Client: The target is a DUF1488 domain-containing protein from Hyphomicrobiales: MTIQFPNESRYYDAALHAVRFPGHDGAMDAPFFVDEDALKQIQPGTGSDEAGLLDAFDLSREKIHTAAARV

The starting nanobody, numbered sequentially along its chain, is: QVQLVESGGGSAQPGGSLRLSCAVSGSIFGSFSAGWFRQAPGKQRELVARIESTTGIKNYADSVKGRFTISRDNGWNTVYLQSNSLKPEDSAVYYCNVKIDFVGGLVSLHYWGQGTQVTVSS

Co-folded model of the target and the binder:
């Protein structure tokens, strides 16, 4: 089953230091996460604050969604 | 899916001990970590301890180092938090967490239990 990402929203999760984004498997939504370390690997120089992590996610959205679809 | 149920919470005196347990049901494949978070009223949920499945490396919040020990059984059916030398500031709802990593850790899923209350009298 391939996960799709029709909902392009994303949210900063302070407790996890991660960006949460919804994926859909045809039946229900599931919350996926990309943590700070992973975002800094794909977007070097990313700030550690909420705005920096959200910007890094937005710049790498297609790469992240493609990777998550294989879950 | 993964289901988590915490137990072992309750009341303690300062300097006392509690052992928290997290029953893990469901199938976990690949790289993951298990851990404990806590949340006191009016505060952000914070990491207390985590143990990595592949490396066995344990990490603790500075506020609990030397007092709390995370462990698990061989099959990862139960994750424990041995909480010694308890202080009033340790009072919180404690949550079990499992983080399952995919694509070399780029993307993850998180599972949470319902929480168990720990109250240390002042």
């Amino acid at each position: 089953m391939t996960i799709q990402f029709p909902n392009e929203s994303r949210y900063y999760d302070a407790a996890l230091h991660a960006v949460r984004f919804p994926g859909h498997d045809g039946a229900m939504d599931a919350p996926f996460f990309v943590d700070e370390d992973a975002l800094k690997q794909i977007q070097p120089g990313t700030g550690s604050d909420e705005a920096g992590l959200l910007d890094a996610f937005d710049l790498s959205r297609e790469k992240i969604h493609t990777a998550a679809a294989r879950v | 899916q993964v289901q988590l149920v915490e137990s072992g919470g309750g009341s303690a005196q300062p300097g006392g001990s509690l052992r928290l347990s997290c029953a893990v049901s469901g199938s976990i494949f690949g790289s993951f970590s298990a851990g404990w978070f806590r949340q006191a009223p009016g505060k952000q949920r914070e990491l207390v301890a985590r143990i990595e499945s592949t490396t066995g490396i344990k990490n603790y919040a500075d506020s609990v180092k030397g007092r709390f020990t995370i462990s698990r059984d061989n099959g990862w059916n139960t994750v424990y938090l041995q909480s010694n030398s308890l202080k009033p500031e340790d009072s919180a709802v404690y949550y079990c967490n499992v983080k399952i990593d995919f694509v070399g850790g780029l993307v993850s899923l998180h599972y949470w239990g319902q929480g168990t209350q720990v109250t240390v009298s002042s």

All structures and binding outcomes here are computational predictions, scored by a model rather than measured.

The first candidate is V103->A in the nanobody's CDR3, where the valine rests against the target's A67. How does it fare?

Consultant: It scores above the starting design and becomes the template. Alanine still reaches A67, so a methyl group seems sufficient against this helix, and the branched valine may be a tight fit.

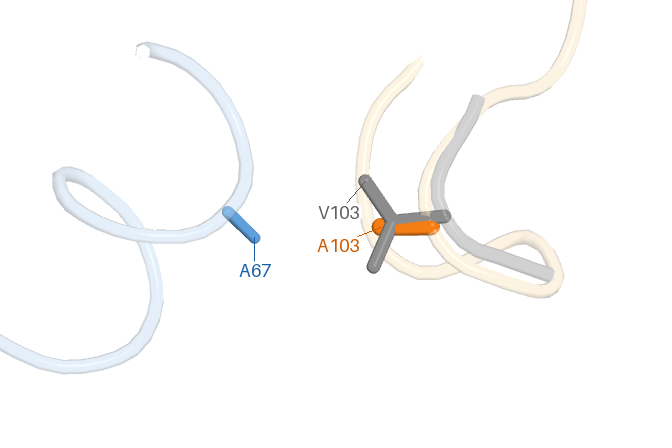
V103->A beside the target's A67, with the old side chain gray, the new one orange and target residues blue. In every panel, a dashed line is a polar contact in that particular model; some don't hold up in repeat predictions, and the text doesn't count them.

Client: What about F102->L with L109->S? In CDR3, F102 touches the target's V71, and L109 its F32.

Consultant: The pair is predicted to boost binding, so both mutations join the template. L102 contacts F32 as well as V71, S109 only grazes P31 and F32, and the binder's V107 gains the target's F21. The loop may settle better into this hydrophobic patch, though neither mutation can be credited alone.

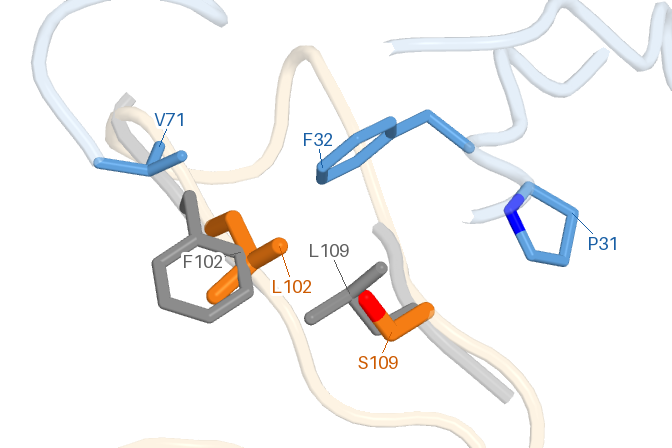
F102->L and L109->S with the target's P31, F32 and V71.

Client: Next come R50->L and L106->Y. R50, in CDR2, has no lasting target contact, while L106, in CDR3, leans on the target's I42.

Consultant: This candidate is inferior by the score. L50 makes no stable contact either, and Y106 spreads across the target's A38, Q41 and I42. The ring may suit this helical surface less well than leucine, but losing R50 could also matter.

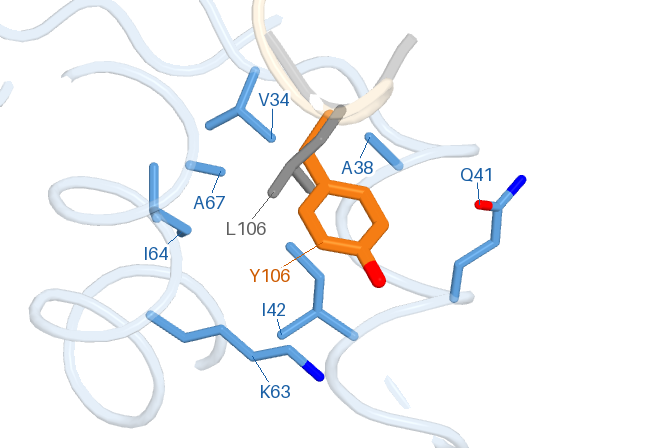
L106->Y among the target's V34, A38, Q41, I42, K63, I64 and A67.

Client: And G105->D with S109->D? G105 brushes the target's A38, and S109 its P31 and F32.

Consultant: They score far below the template, and the model cannot place the binder with confidence, so there are no reliable contacts to read. Carboxylates are costly to strip of water near nonpolar residues, which could count against either mutation.

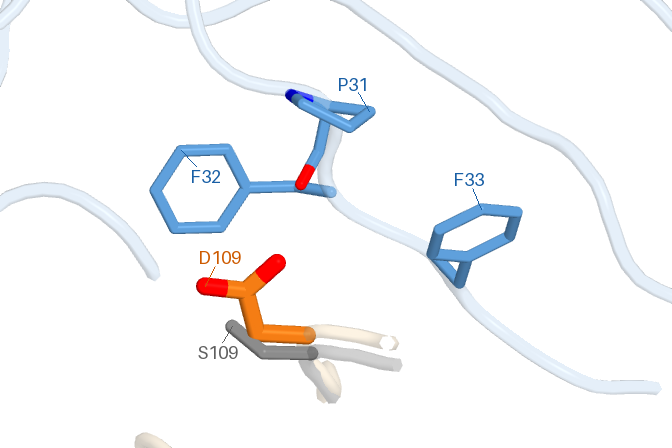
S109->D with the target's P31, F32 and F33.

Client: How does V107->L do? This CDR3 valine nestles among the target's F21, F32 and A68.

Consultant: It is predicted to diminish binding. Leucine keeps F21 and A68 but loses F32. Both side chains are hydrophobic, so shape is the likely issue: valine branches right beside the backbone, which favors an extended chain and may fit this site better.

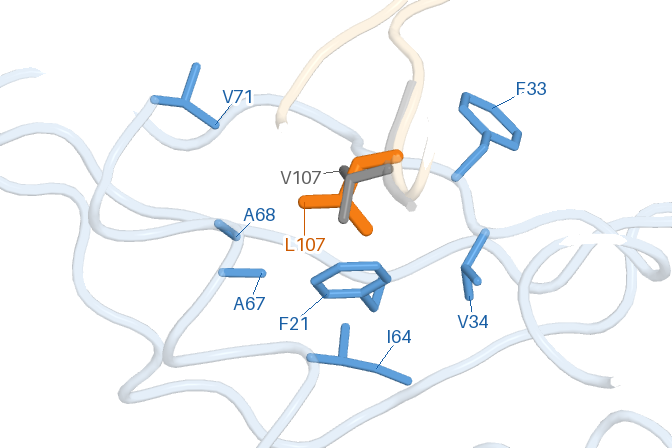
V107->L amid the target's F21, F33, V34, I64, A67, A68 and V71.

Client: What happens with E52->Y and I57->E, at two CDR2 positions without persistent target contacts?

Consultant: The score is essentially unchanged, and the template stays. Neither new residue engages the target, which probably explains why such large changes in chemistry pass unnoticed.

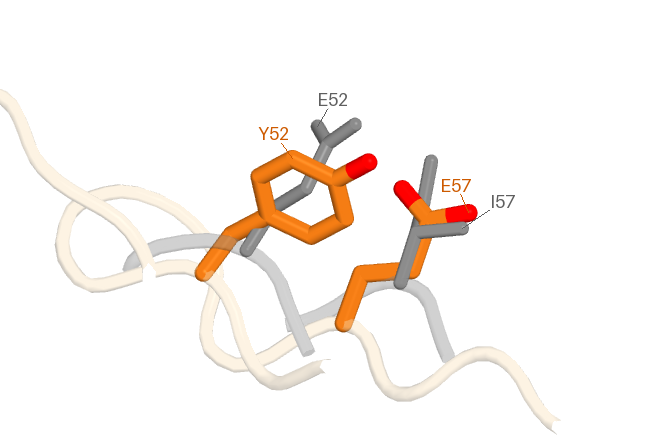
E52->Y and I57->E, with no target residue near enough to draw.

Client: Consider A34->I with S109->R. The binder's A34, in CDR1, has no regular contact, and S109 skims the target's P31 and F32.

Consultant: This one scores level with the template and is not kept. I34 stays out of the interface, while R109 hydrogen-bonds to the backbone of P31 and lies against F32. The cost of immobilizing a long, flexible side chain may cancel what those contacts offer.

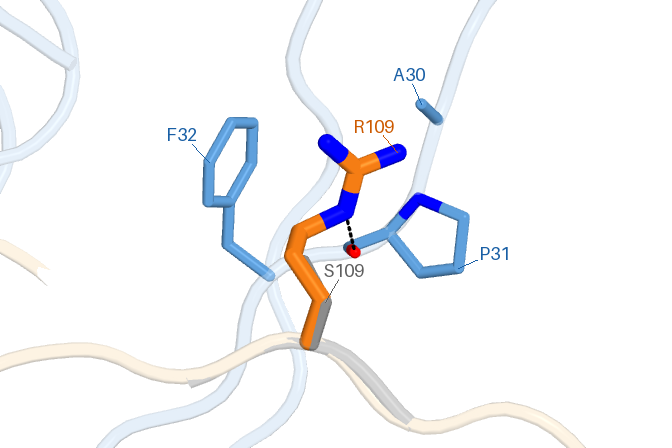
S109->R near the target's A30, P31 and F32.

Client: What of S108->Y? The backbone of this CDR3 serine hydrogen-bonds to the backbone of the target's F33.

Consultant: Predicted binding hardly moves, so serine stays. Tyrosine retains the bond, which needs no side-chain atoms, and adds contact with the target's D35, while the binder's V107 loses F21. The gain and loss may offset each other.

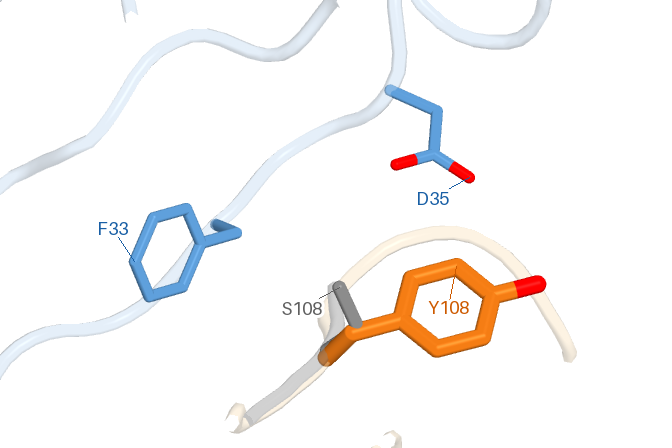
S108->Y alongside the target's F33 and D35.

Client: And S109->D by itself, replacing that light touch on the target's P31 and F32?

Consultant: It is far inferior by the score. D109 makes only glancing contact with the target's P31 and F33. A negative charge is probably unwelcome beside this strand's nonpolar rings and backbone carbonyls, to which aspartate, unlike arginine, cannot donate a hydrogen bond. This mutation could alone account for the earlier double aspartate's drop.

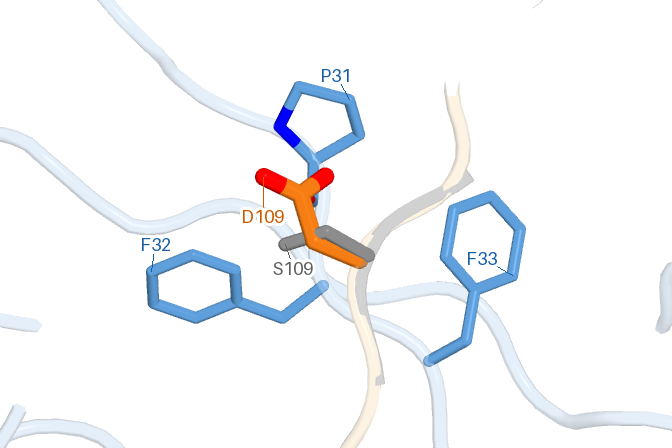
S109->D next to the target's P31, F32 and F33.

Client: How about L106->F, at the leucine resting on the target's I42?

Consultant: It scores below the template. Phenylalanine reaches the target's A38, I42, I64 and A67, while the binder's V107 loses F21. The rigid ring may nudge the loop out of its preferred seat, so touching more residues need not mean fitting better.

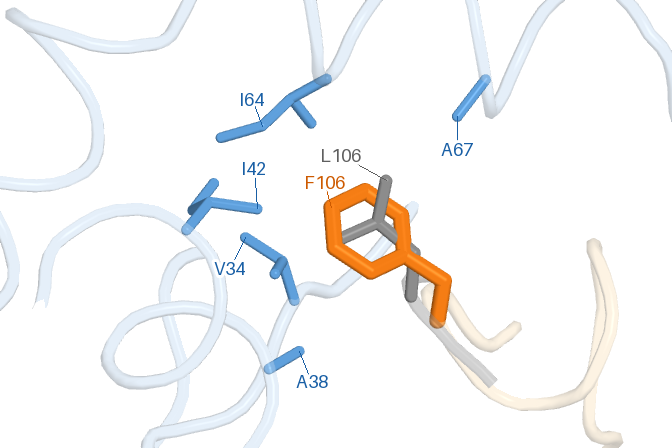
L106->F with the target's V34, A38, I42, I64 and A67.

Client: Now S108->N with S109->H. S108 has its backbone bond to the target's F33, and S109 lightly meets P31 and F32.

Consultant: Together they are predicted to diminish binding sharply. N108 keeps the bond and also presses against F33, while H109 hydrogen-bonds to the P31 backbone and contacts F32. These favorable-looking contacts do not explain the drop, and either mutation could be responsible.

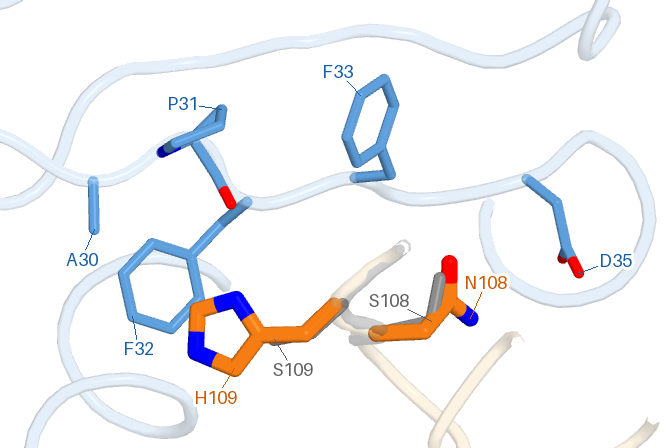
S108->N and S109->H along the target's A30, P31, F32, F33 and D35.

Client: What do L102->E and L106->A do? L102 sits against the target's F32 and V71, and L106 against its I42.

Consultant: The candidate falls far below the template in score, and no dependable binding geometry emerges. One leucine becomes charged and the other shrinks to a methyl group, so the likely cause is lost hydrophobic contact, in unknown shares.

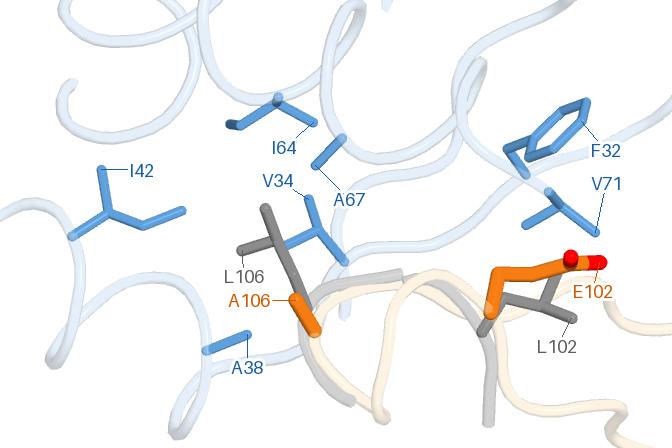
L106->A and L102->E with the target's F32, V34, A38, I42, I64, A67 and V71.

Client: And L102->I with G105->R? Again, L102 touches the target's F32 and V71, while G105 just reaches its A38.

Consultant: By the score, this pair is inferior. I102 keeps both partners, and R105 still only brushes A38, so the contacts offer no explanation. Isoleucine's branching or the loss of glycine's flexibility might strain the loop.

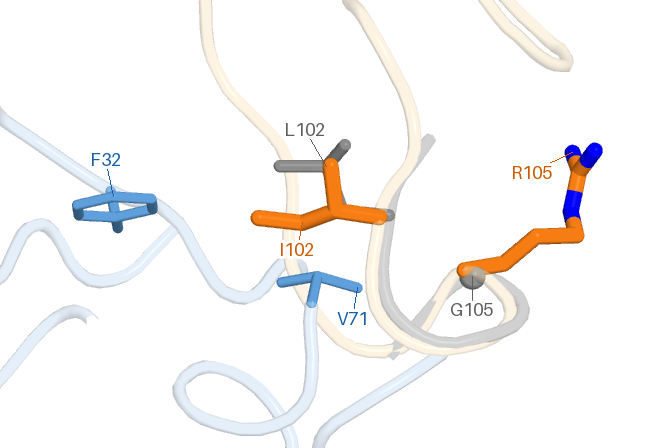
L102->I and G105->R, shown with the target's F32 and V71.

Client: Next is K58->R with V107->I. K58, in CDR2, holds no steady contact, and V107 meets the target's F21, F32 and A68.

Consultant: They score about even with the template and are not carried forward. R58 remains unengaged, and I107 keeps all three partners, although the binder's L102 loses the target's V71. Isoleucine shares valine's branching beside the backbone, which may be why it holds F32 where leucine does not.

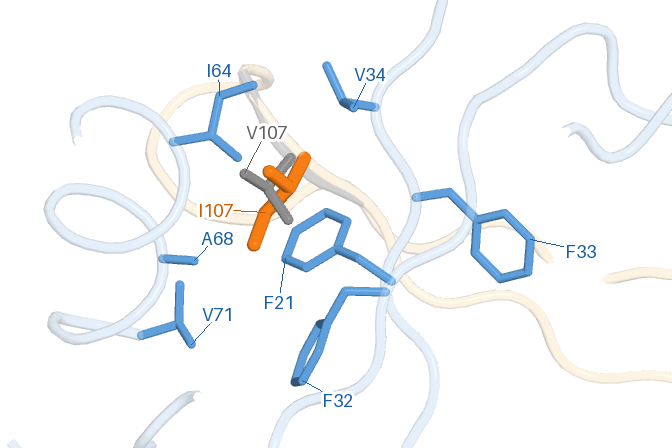
V107->I among the target's F21, F32, F33, V34, I64, A68 and V71.

Client: What about G105->L alone, at the glycine that grazes the target's A38?

Consultant: The prediction is diminished binding. Leucine gains no real grip, still only skimming A38. Every candidate replacing this glycine scores lower, which suggests the loop needs a backbone turn that glycine makes most easily.

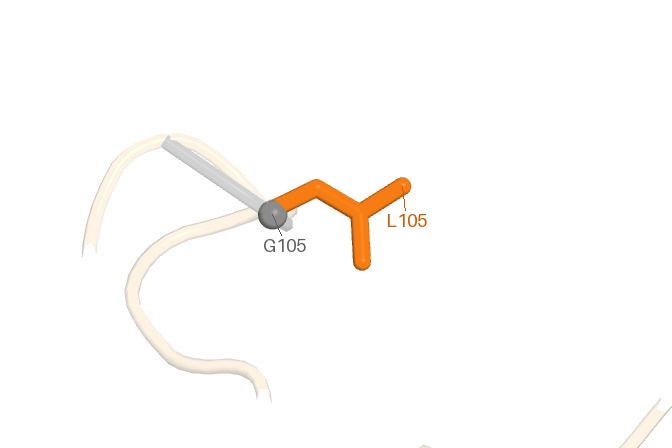
G105->L, with no target residue close enough to be shown.

Client: How does K99->S fare? This CDR3 lysine forms a salt bridge with the target's D35.

Consultant: It scores below the template. Serine, short and uncharged, has no lasting contact with the target, so the missing salt bridge is the likely cause.

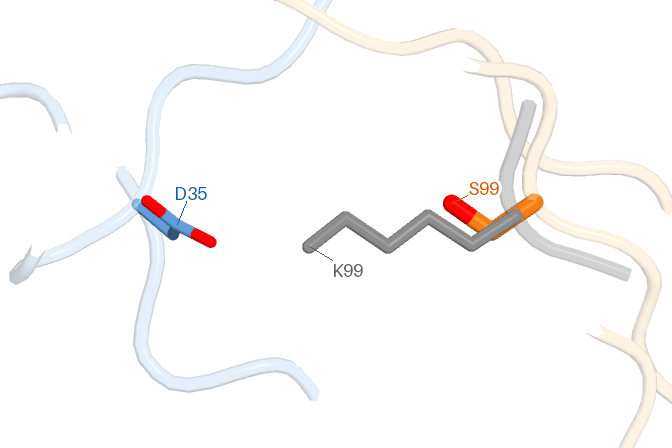
K99->S with the target's D35.

Client: And K99->E with V107->P, changing both the partner of the target's D35 and the valine against its F21, F32 and A68?

Consultant: A large loss of binding is predicted, and the model finds no convincing placement. Glutamate would be expected to repel D35, while proline could distort the backbone next to the bond between the binder's S108 and the target's F33. Their effects cannot be separated here.

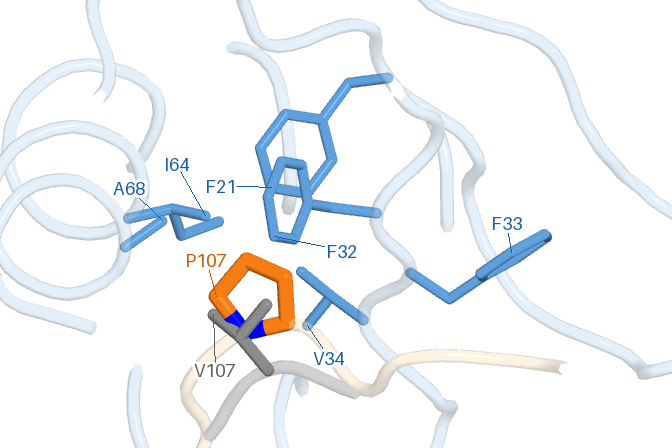
V107->P laid onto the template's pose, with the target's F21, F32, F33, V34, I64 and A68.

Client: What about L106->W with S109->V? L106 contacts the target's I42, and S109 only skirts its P31 and F32.

Consultant: The candidate is roughly tied with the template by the score and is not adopted. W106 lies against the target's I42, K63 and A67, and V109 against F32. Tryptophan may find a fit that the smaller rings miss, or valine may offset a cost.

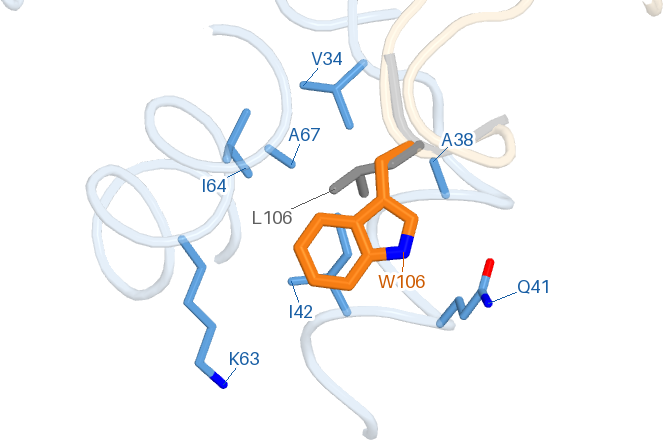
L106->W surrounded by the target's V34, A38, Q41, I42, K63, I64 and A67.

Client: Which design comes out best overall?

Consultant: The template carrying V103->A, F102->L and L109->S scores far above the start, with a confidently predicted interface. Its sequence is: QVQLVESGGGSAQPGGSLRLSCAVSGSIFGSFSAGWFRQAPGKQRELVARIESTTGIKNYADSVKGRFTISRDNGWNTVYLQSNSLKPEDSAVYYCNVKIDLAGGLVSSHYWGQGTQVTVSS

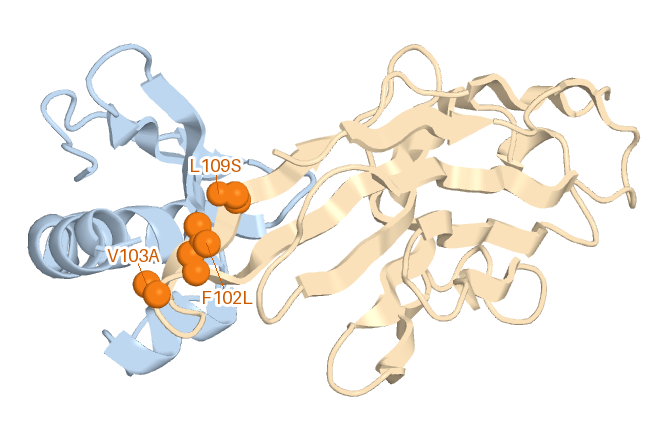
The final complex, with the target pale blue, the binder pale orange and side chains differing from the start as orange spheres.

Client: So what does this target want from a binder?

Consultant: The predictions favor a CDR3 that presents modest aliphatic side chains to a hydrophobic patch. That means leucine at 102 against the target's F32 and V71, alanine at 103 against A67, leucine at 106 against I42, and valine or isoleucine at 107 against F21, F32 and A68.

They also favor the binder's K99 pairing with the target's D35, glycine at 105, and a backbone bond from 108 to the target's F33, which serine or tyrosine can supply. Serine suffices at 109. The binder's F37, W112 and H110 cover the target's L16, with H110 also touching F33, and the binder's R45 meets the target's A15, though no candidate tests these positions. The CDR1 and CDR2 mutations bring no evident gain.

The predictions argue against aspartate at 109, leucine at 107, phenylalanine at 106, and replacing K99 or G105. Tyrosine at 106, glutamate at 102, proline at 107 and the N108 and H109 combination are also suspect, though seen only in paired mutations. Throughout, the model favors a close fit over extra bulk or extra contacts.